# Designing a nanobody against ParE, one mutant at a time

The target is the bacterial plasmid stabilization protein ParE: MARIRISPRAQADLVQILSTSEARWGAAARRRYSASIAAAFRSIAAEPSSATSRDRAELSPGLRSLHLRHVCRDSRVGRPAHVVFYRAVEPDITEIVRVLHERMEPRRHVRGGRAEPA

The starting nanobody, numbered sequentially along its chain: QVQLQESGGGLVQAGGSLRLSCAASGRTFRDYSMGWFRQAPGKEREFVAAINGNDGSTKYVDSVKGRFTISRDNSKNTVYLEMNSLKPEDTAVYYCGAGVFIFLDLYEPEDFAYWGQGTQVTVSS

In silico complex, binder last:
């Protein structure tokens, strides 16, 4: 099972997502959605290349994505709307690169997140 | 942004106890997993304990299990480290850190976005 590392940008994504969820639907809804996101991260750690994930090499080499709908089993979570973007950074470490709303254009948010040092 | 301030460090005899506090400012304290790290002179910062912001679960490095307890009080925006049966090897600067969705298996310093300035704990033999 790979270890999960959450990038600084993905951490900021999660804060915004969960703060918005609480503001709109309250603390209980936020907690349920947070649990769904955590379950998605555990699923990625267990099977990074599972059939429910997608190869996203068109965005960046090695990048994959997993939509929360494929792991959310709690009917009290309405319609999960977010996609987790991740890649292997070492054989035993998978990095969560971004967590984006399904309607966001990933090309604008994923490729600009990594720059090689000069 | 979250600002963190540790307190409660000091000098204590081996076998003694201390309680560290970490006060957090910011709107979304309960969104964060909170952790304690420590750094002895000449060593890298090492994980001590964490409490997950999502489900409240706790994790400890093996050397402190049964002696240290992490807890949090969301009404005071504060996380605590209760340290009992202290040993000279516990001597270090203790740092409080905050990060979102820190898995219990991922206790690298880079997983924490915010840090306090540290509080010295010295355990005399």
């Amino acid at each position: 099972m790979a270890r999960i590392r959450i990038s600084p940008r993905a951490q900021a994504d999660l804060v915004q997502i969960l703060s918005t969820s609480e503001a709109r639907w309250g603390a209980a809804a936020r907690r349920r959605y947070s649990a769904s996101i955590a379950a998605a991260f555990r699923s990625i750690a267990a099977e990074p290349s599972s059939a429910t994930s997608r190869d996203r090499a068109e965005l960046s080499p090695g990048l994959r994505s997993l939509h929360l709908r494929h792991v959310c089993r709690d009917s009290r979570v309405g319609r999960p709307a977010h996609v987790v973007f991740y890649r292997a950074v070492e054989p035993d470490i998978t990095e969560i690169v971004r967590v984006l709303h399904e309607r966001m254009e990933p090309r604008r948010h994923v490729r600009g997140g990594r720059a090689e040092p000069a | 942004q979250v600002q963190l301030q540790e307190s409660g460090g000091g000098l204590v005899q081996a076998g003694g106890s201390l309680r560290l506090s970490c006060a957090a400012s910011g709107r979304t304290f309960r969104d964060y997993s909170m952790g304690w790290f420590r750094q002895a002179p000449g060593k890298e910062r090492e994980f001590v304990a964490a409490i997950n912001g999502n489900d409240g679960s706790t994790k400890y490095v093996d050397s402190v299990k049964g002696r240290f307890t992490i807890s949090r009080d969301n009404s005071k925006n504060t996380v605590y480290l209760e340290m009992n049966s202290l040993k000279p090897e516990d001597t270090a600067v203790y740092y409080c850190g905050a990060g979102v969705f820190i898995f219990l298996d991922l206790y690298e310093p880079e997983d924490f976005a915010y840090w306090g300035q540290g509080t010295q704990v010295t355990v005399s033999s």

Every structure and binding outcome here is computed rather than measured.

## Mutant 1

Q: Briefly, what do D to W at nanobody position 31, Y to F at 32, V to I at 100 and F to Y at 103 do for binding?

A: They greatly improve predicted binding, and this mutant becomes the baseline. The starting nanobody has no reliable pose. Now W31 lies against target V15, L18, S19, E22 and R30, hydrogen-bonding to S19. F32 meets target V15, I100 meets Q11, L14 and V15, and Y103 reaches I4 and F41. Covering hydrophobic helix surface plausibly helps, though this mutant cannot apportion the credit.

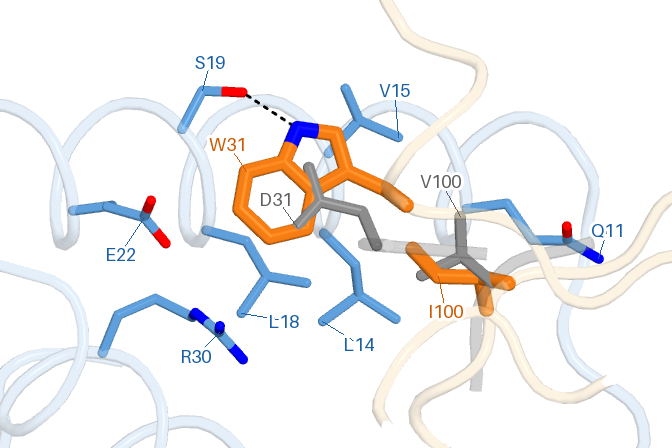
D to W at 31 and V to I at 100, old side chains gray and new ones orange, with target residues including Q11, V15 and L18 in blue. Dashes in these pictures mark polar contacts in a single prediction; the text goes by what most predictions agree on, which may be fewer bonds.

## Mutant 2

Q: Real talk, are R to S at position 30, Y to F at 103 and A to K at 113 bad news?

A: Yes, predicted binding suffers. Nanobody position 30 gives up its salt bridge to target E22, and F103 trades target I4 for A38. The pose shifts, and W31 loses its hydrogen bond to target S19.

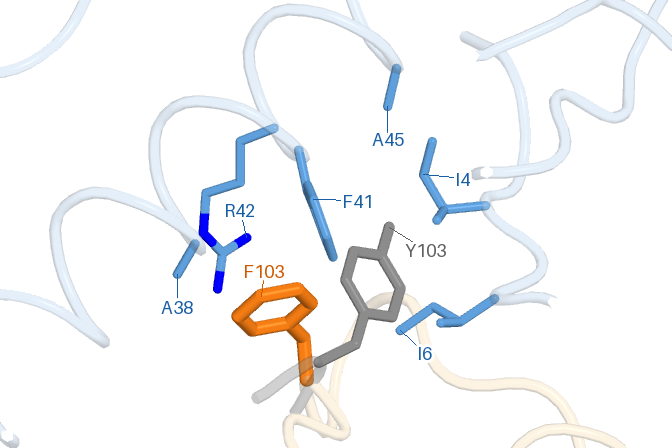
Y to F at 103, with target I4, A38 and F41.

## Mutant 3

Q: True or false: N to I at position 54 strengthens binding.

A: False; modelled binding gets much weaker. N54 hydrogen-bonds to target R30, which an isoleucine side chain cannot do. No reliable pose remains, suggesting that this polar contact helps seat the nanobody.

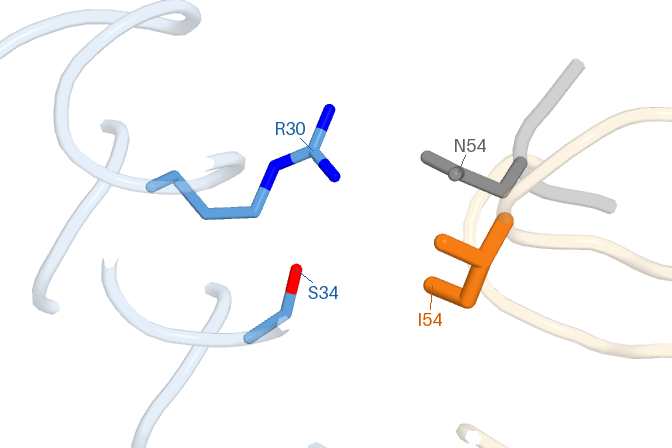
N to I at 54, with target R30 and S34.

## Mutant 4

Q: Briefly, how do R to I at position 30, F to L at 101, Y to I at 103 and D to G at 111 affect binding?

A: They impair predicted binding. Salt bridges from nanobody R30 to target E22 and from D111 to target R3 disappear, and position 101 lets go of target L18 as the pose moves. Any of these losses could contribute.

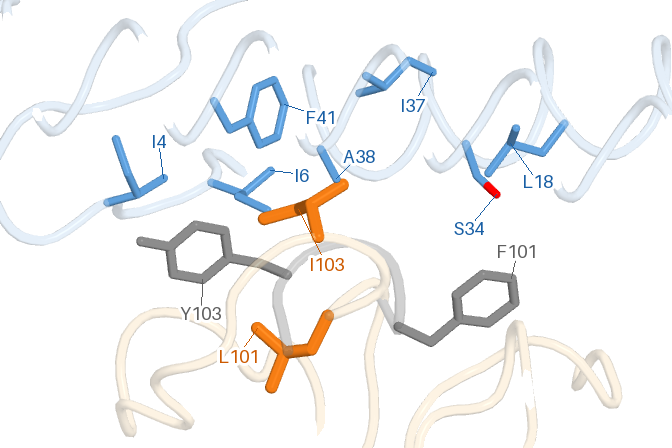
Y to I at 103 and F to L at 101, with target L18, A38 and F41.

## Mutant 5

Q: Is R to Y at position 30 bad news for binding?

A: Yes, binding is expected to suffer. Tyrosine hydrogen-bonds to target E22 and R30 and removes a close pairing of positive charges. However, the salt bridge to E22 goes, as does W31's hydrogen bond to target S19, and the losses apparently outweigh the gains.

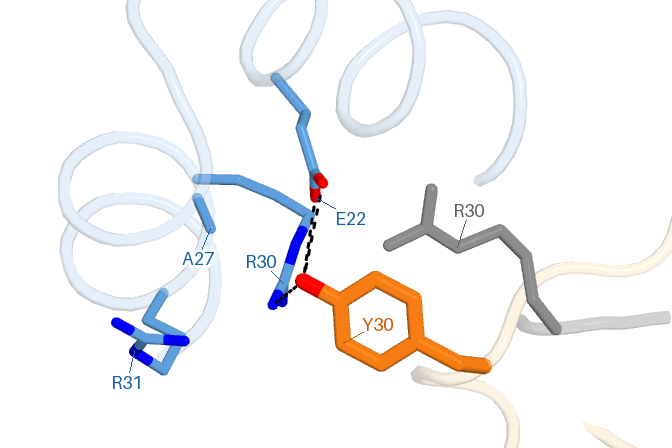
R to Y at 30, with target E22, R30 and R31.

## Mutant 6

Q: True or false: F to G at position 101 strengthens binding.

A: False; predicted binding gets far weaker. F101 rests on target L18, whereas the glycine mutant cannot be placed with confidence. Glycine removes the hydrophobic side chain and may also loosen the CDR3 loop.

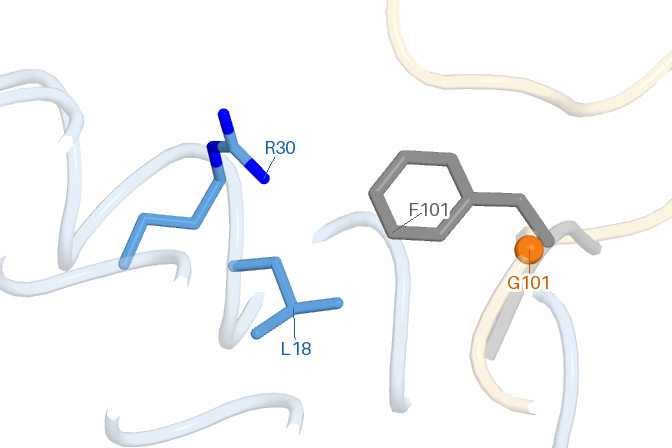
F to G at 101, with target L18 and R30.

## Mutant 7

Q: Briefly, what comes of F to Y at position 32, Y to D at 103 and Y to R at 114?

A: Computed binding is badly impaired. D103 forms a salt bridge with target R42 in place of packing on I4 and F41. Meanwhile Y32 only grazes target V15, and F101 and I102 both leave target L18. The new charge pair seems poor compensation for the lost hydrophobic contact.

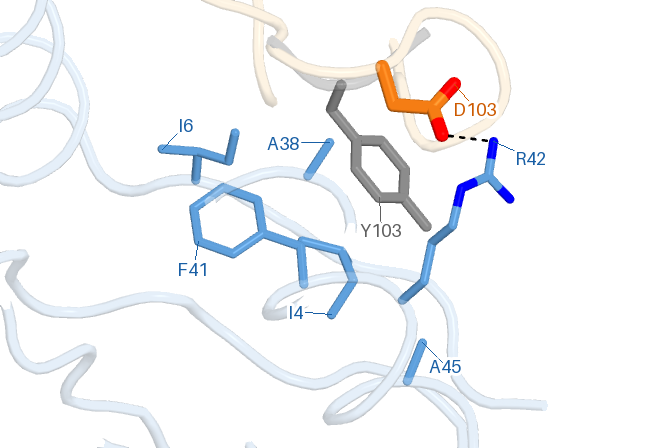
Y to D at 103, with target I4, F41 and R42.

## Mutant 8

Q: Real talk, are N to F at position 54, Y to R at 103, D to E at 111 and A to M at 113 bad news?

A: Yes, predicted binding suffers severely. The old residues touch target R30, I4, F41, R3 and Q11; the mutant finds no convincing pose. Losing N54 may be enough, judging by mutant 3.

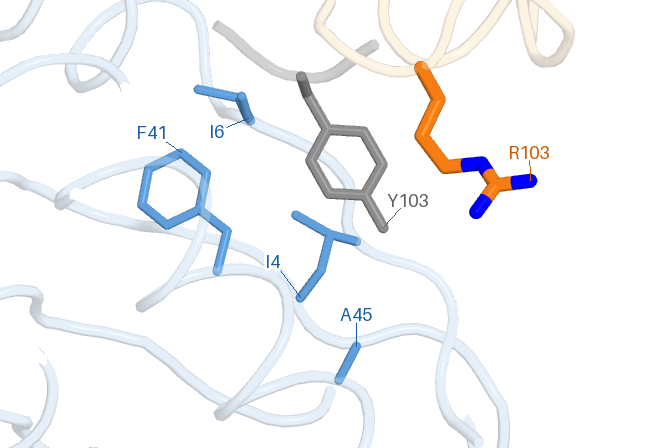
Y to R at 103, laid onto the baseline pose, with target I4, I6 and F41.

## Mutant 9

Q: True or false: A to Q at position 113 strengthens binding.

A: True, predicted binding improves, and this becomes the baseline. Like alanine, the longer, polar glutamine sits against target Q11, but the pose shifts. R27 now hydrogen-bonds to that same Q11, F32 moves onto it from target V15, and N54 adds a backbone hydrogen bond to target R30. Nanobody R30 loses both its salt bridge and its like-charge neighbour. The benefit probably comes from this wider rearrangement.

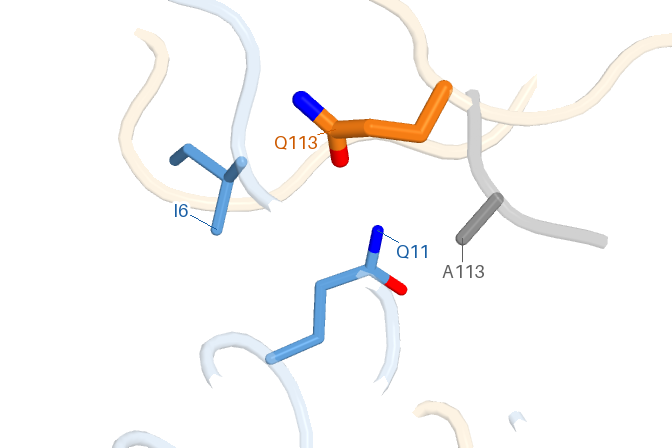
A to Q at 113, with target I6 and Q11.

## Mutant 10

Q: Briefly, what do F to L at position 32, N to L at 54, D to N at 55 and I to E at 100 do?

A: They sharply impair modelled binding, leaving no dependable pose. In the baseline, F32 touches target Q11, N54 bonds to target R30 and I100 rests on target L14. Removing the amide at 54 and putting a charge beside a leucine are both plausible causes.

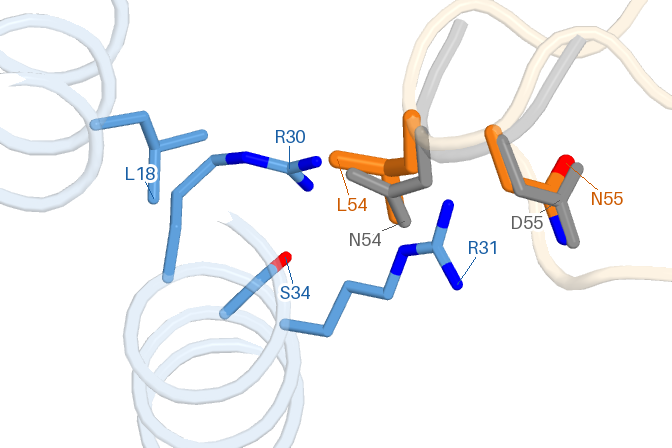
N to L at 54 and D to N at 55, laid onto the baseline pose, with target R30, R31 and S34.

## Mutant 11

Q: Is W to D at position 31 bad news for binding?

A: Yes, predicted binding suffers greatly. Restoring this one starting residue is enough to lose a reliable pose. A small, charged aspartate presumably cannot replace the broad ring covering target V15 and L18, and target E22 may repel it.

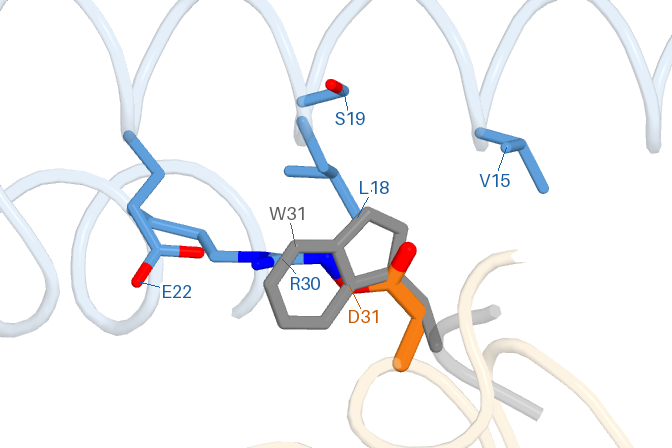
W to D at 31, with target V15, L18, S19 and E22.

## Mutant 12

Q: True or false: R to K at position 30, F to L at 101 and Y to K at 103 together strengthen binding.

A: True, computed binding improves, and all three enter the baseline. K30 brushes target V15 and S19, as arginine does. L101 keeps target L14, S34, I37 and F41 but drops L18 and A38, while position 103 leaves target R42 and has no steady partner. These contacts do not explain the gain. L101 also appears in mutant 4, so its value may depend on context.

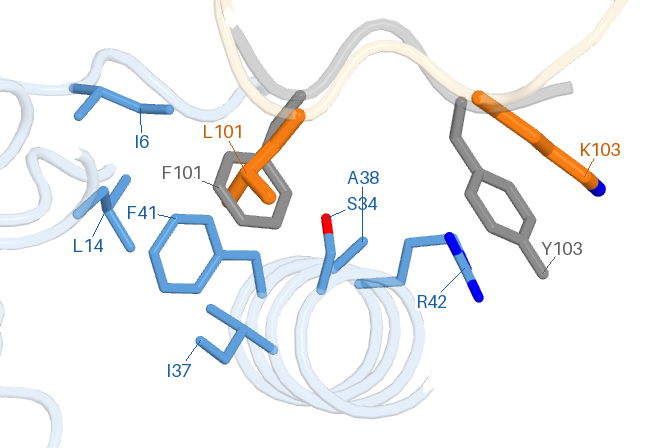
F to L at 101 and Y to K at 103, with target L14, I37, F41 and R42.

## Mutant 13

Q: Briefly: W to L at position 31 and binding?

A: It strongly impairs predicted binding. Leucine still touches target V15, L18 and R30, but misses E22 and the hydrogen bond to S19. The pose shifts, costing R27 and F32 their contacts with target Q11. Hydrophobicity alone seems insufficient here.

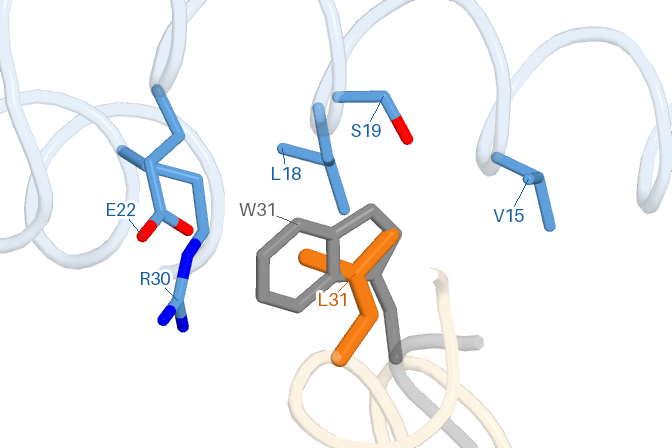
W to L at 31, with target V15, L18, S19 and R30.

## Mutant 14

Q: Real talk, are R to Y at position 27, F to V at 32 and L to N at 101 bad news?

A: Yes, modelled binding suffers heavily, and no trustworthy pose emerges. R27 and F32 both engage target Q11 in the baseline, while L101 sits among target L14, I37 and F41. A polar asparagine probably suits that patch poorly, though its effect is not isolated.

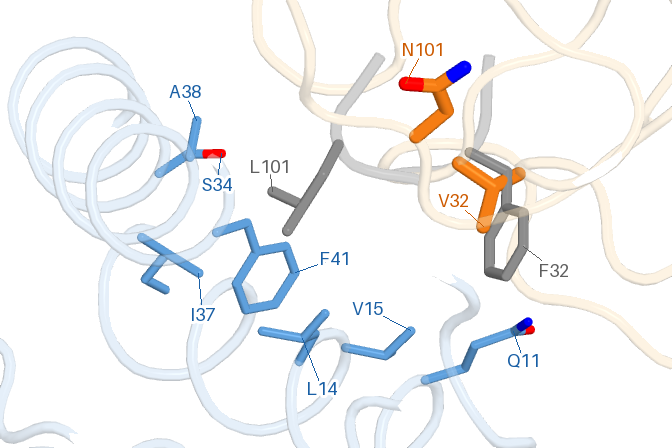
L to N at 101 and F to V at 32, with target Q11, L14, I37 and F41.

## Mutant 15

Q: True or false: F to L at position 32, N to D at 54, I to F at 100 and L to I at 101 strengthen binding.

A: False; binding is predicted to be much weaker. D54 makes salt bridges with target R30 and R31, and F100 adds target L18. But in the shifted pose, L32 leaves target Q11, I101 only skims target S34 and A38, and W31 loses target V15 and its bond to S19. Again, new salt bridges apparently fail to offset lost packing.

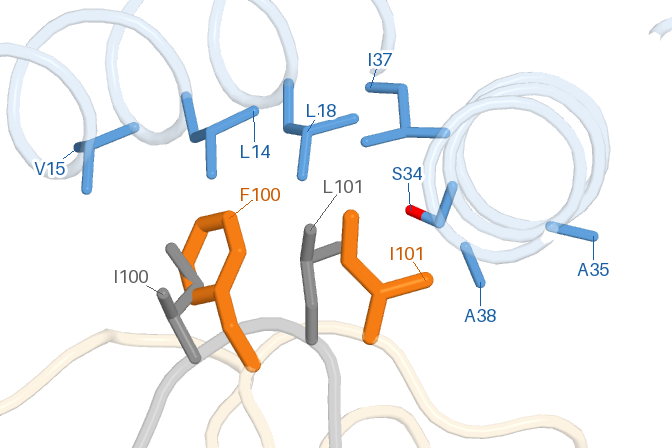
I to F at 100 and L to I at 101, with target L14, L18, S34 and I37.

## Mutant 16

Q: Briefly: W to N at position 31 and binding?

A: It severely impairs computed binding. Tryptophan's spread of contacts from target V15 to R30 gives way to an uncertain pose. Asparagine is neutral and can hydrogen-bond, so charge alone is unlikely to explain mutant 11; the large ring seems to matter.

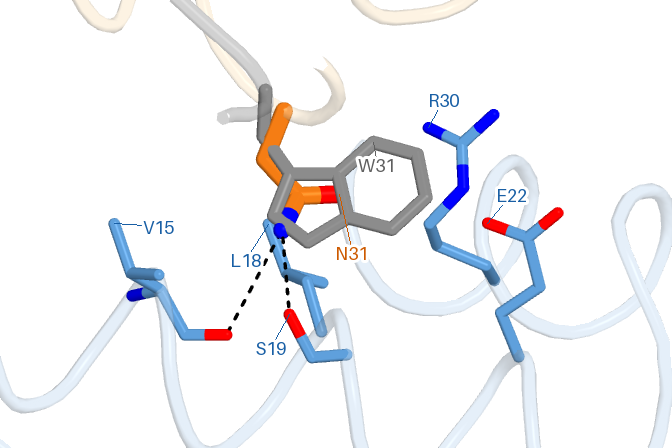
W to N at 31, with target V15, L18, S19 and E22.

## Mutant 17

Q: Are W to L at position 31, D to E at 55, L to V at 101 and Y to R at 114 bad news?

A: Yes, predicted binding falls a long way. L31 keeps much of the packing but cannot hydrogen-bond to target S19. V101 loses target L14, I37 and F41, and R114 scarcely reaches target Q11, to which tyrosine hydrogen-bonds. Mutant 13 suggests that L31 alone could account for a large drop.

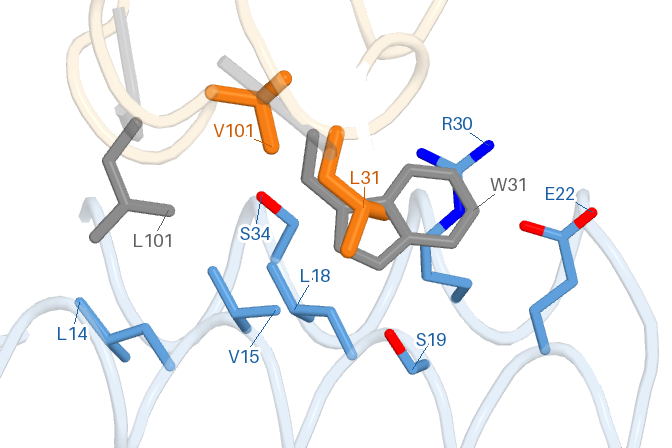
W to L at 31 and L to V at 101, with target L14, V15, L18 and S34.

## What ParE wants from a binder

Mutant 12 is the best design, with far better predicted binding than the start. It carries K30, W31, F32, I100, L101, K103 and Q113.

Its sequence: QVQLQESGGGLVQAGGSLRLSCAASGRTFKWFSMGWFRQAPGKEREFVAAINGNDGSTKYVDSVKGRFTISRDNSKNTVYLEMNSLKPEDTAVYYCGAGILIKLDLYEPEDFQYWGQGTQVTVSS

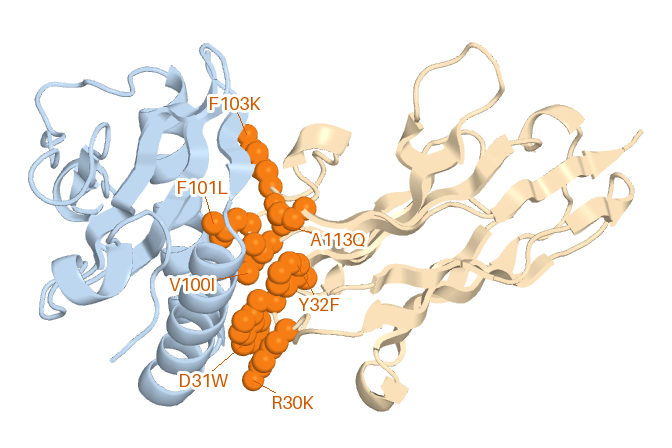
The final complex, with ParE pale blue, the nanobody pale orange and side chains that differ from the start as orange spheres.

The predictions most clearly favor tryptophan at position 31, where a broad ring covers target V15 and L18 and hydrogen-bonds to S19. Aspartate, asparagine and leucine each fall far short. At 54 they favor asparagine, hydrogen-bonded to target R30, over a hydrophobic side chain.

They also favor hydrophobic residues in CDR3: I100 on target L14, and leucine or phenylalanine at 101 against target L14, I37 and F41. Glycine at 101 is strongly disfavored, while the evidence against asparagine, valine and isoleucine comes only from combined substitutions.

Around target Q11, the favored arrangement has hydrogen bonds from R27 and Y114 and packing from F32 and Q113, though only position 113 is tested alone. Positions 30 and 103 end up making little contact. Overall, the predictions favor keeping this packing and these hydrogen bonds intact, and disfavor trading them for extra salt bridges.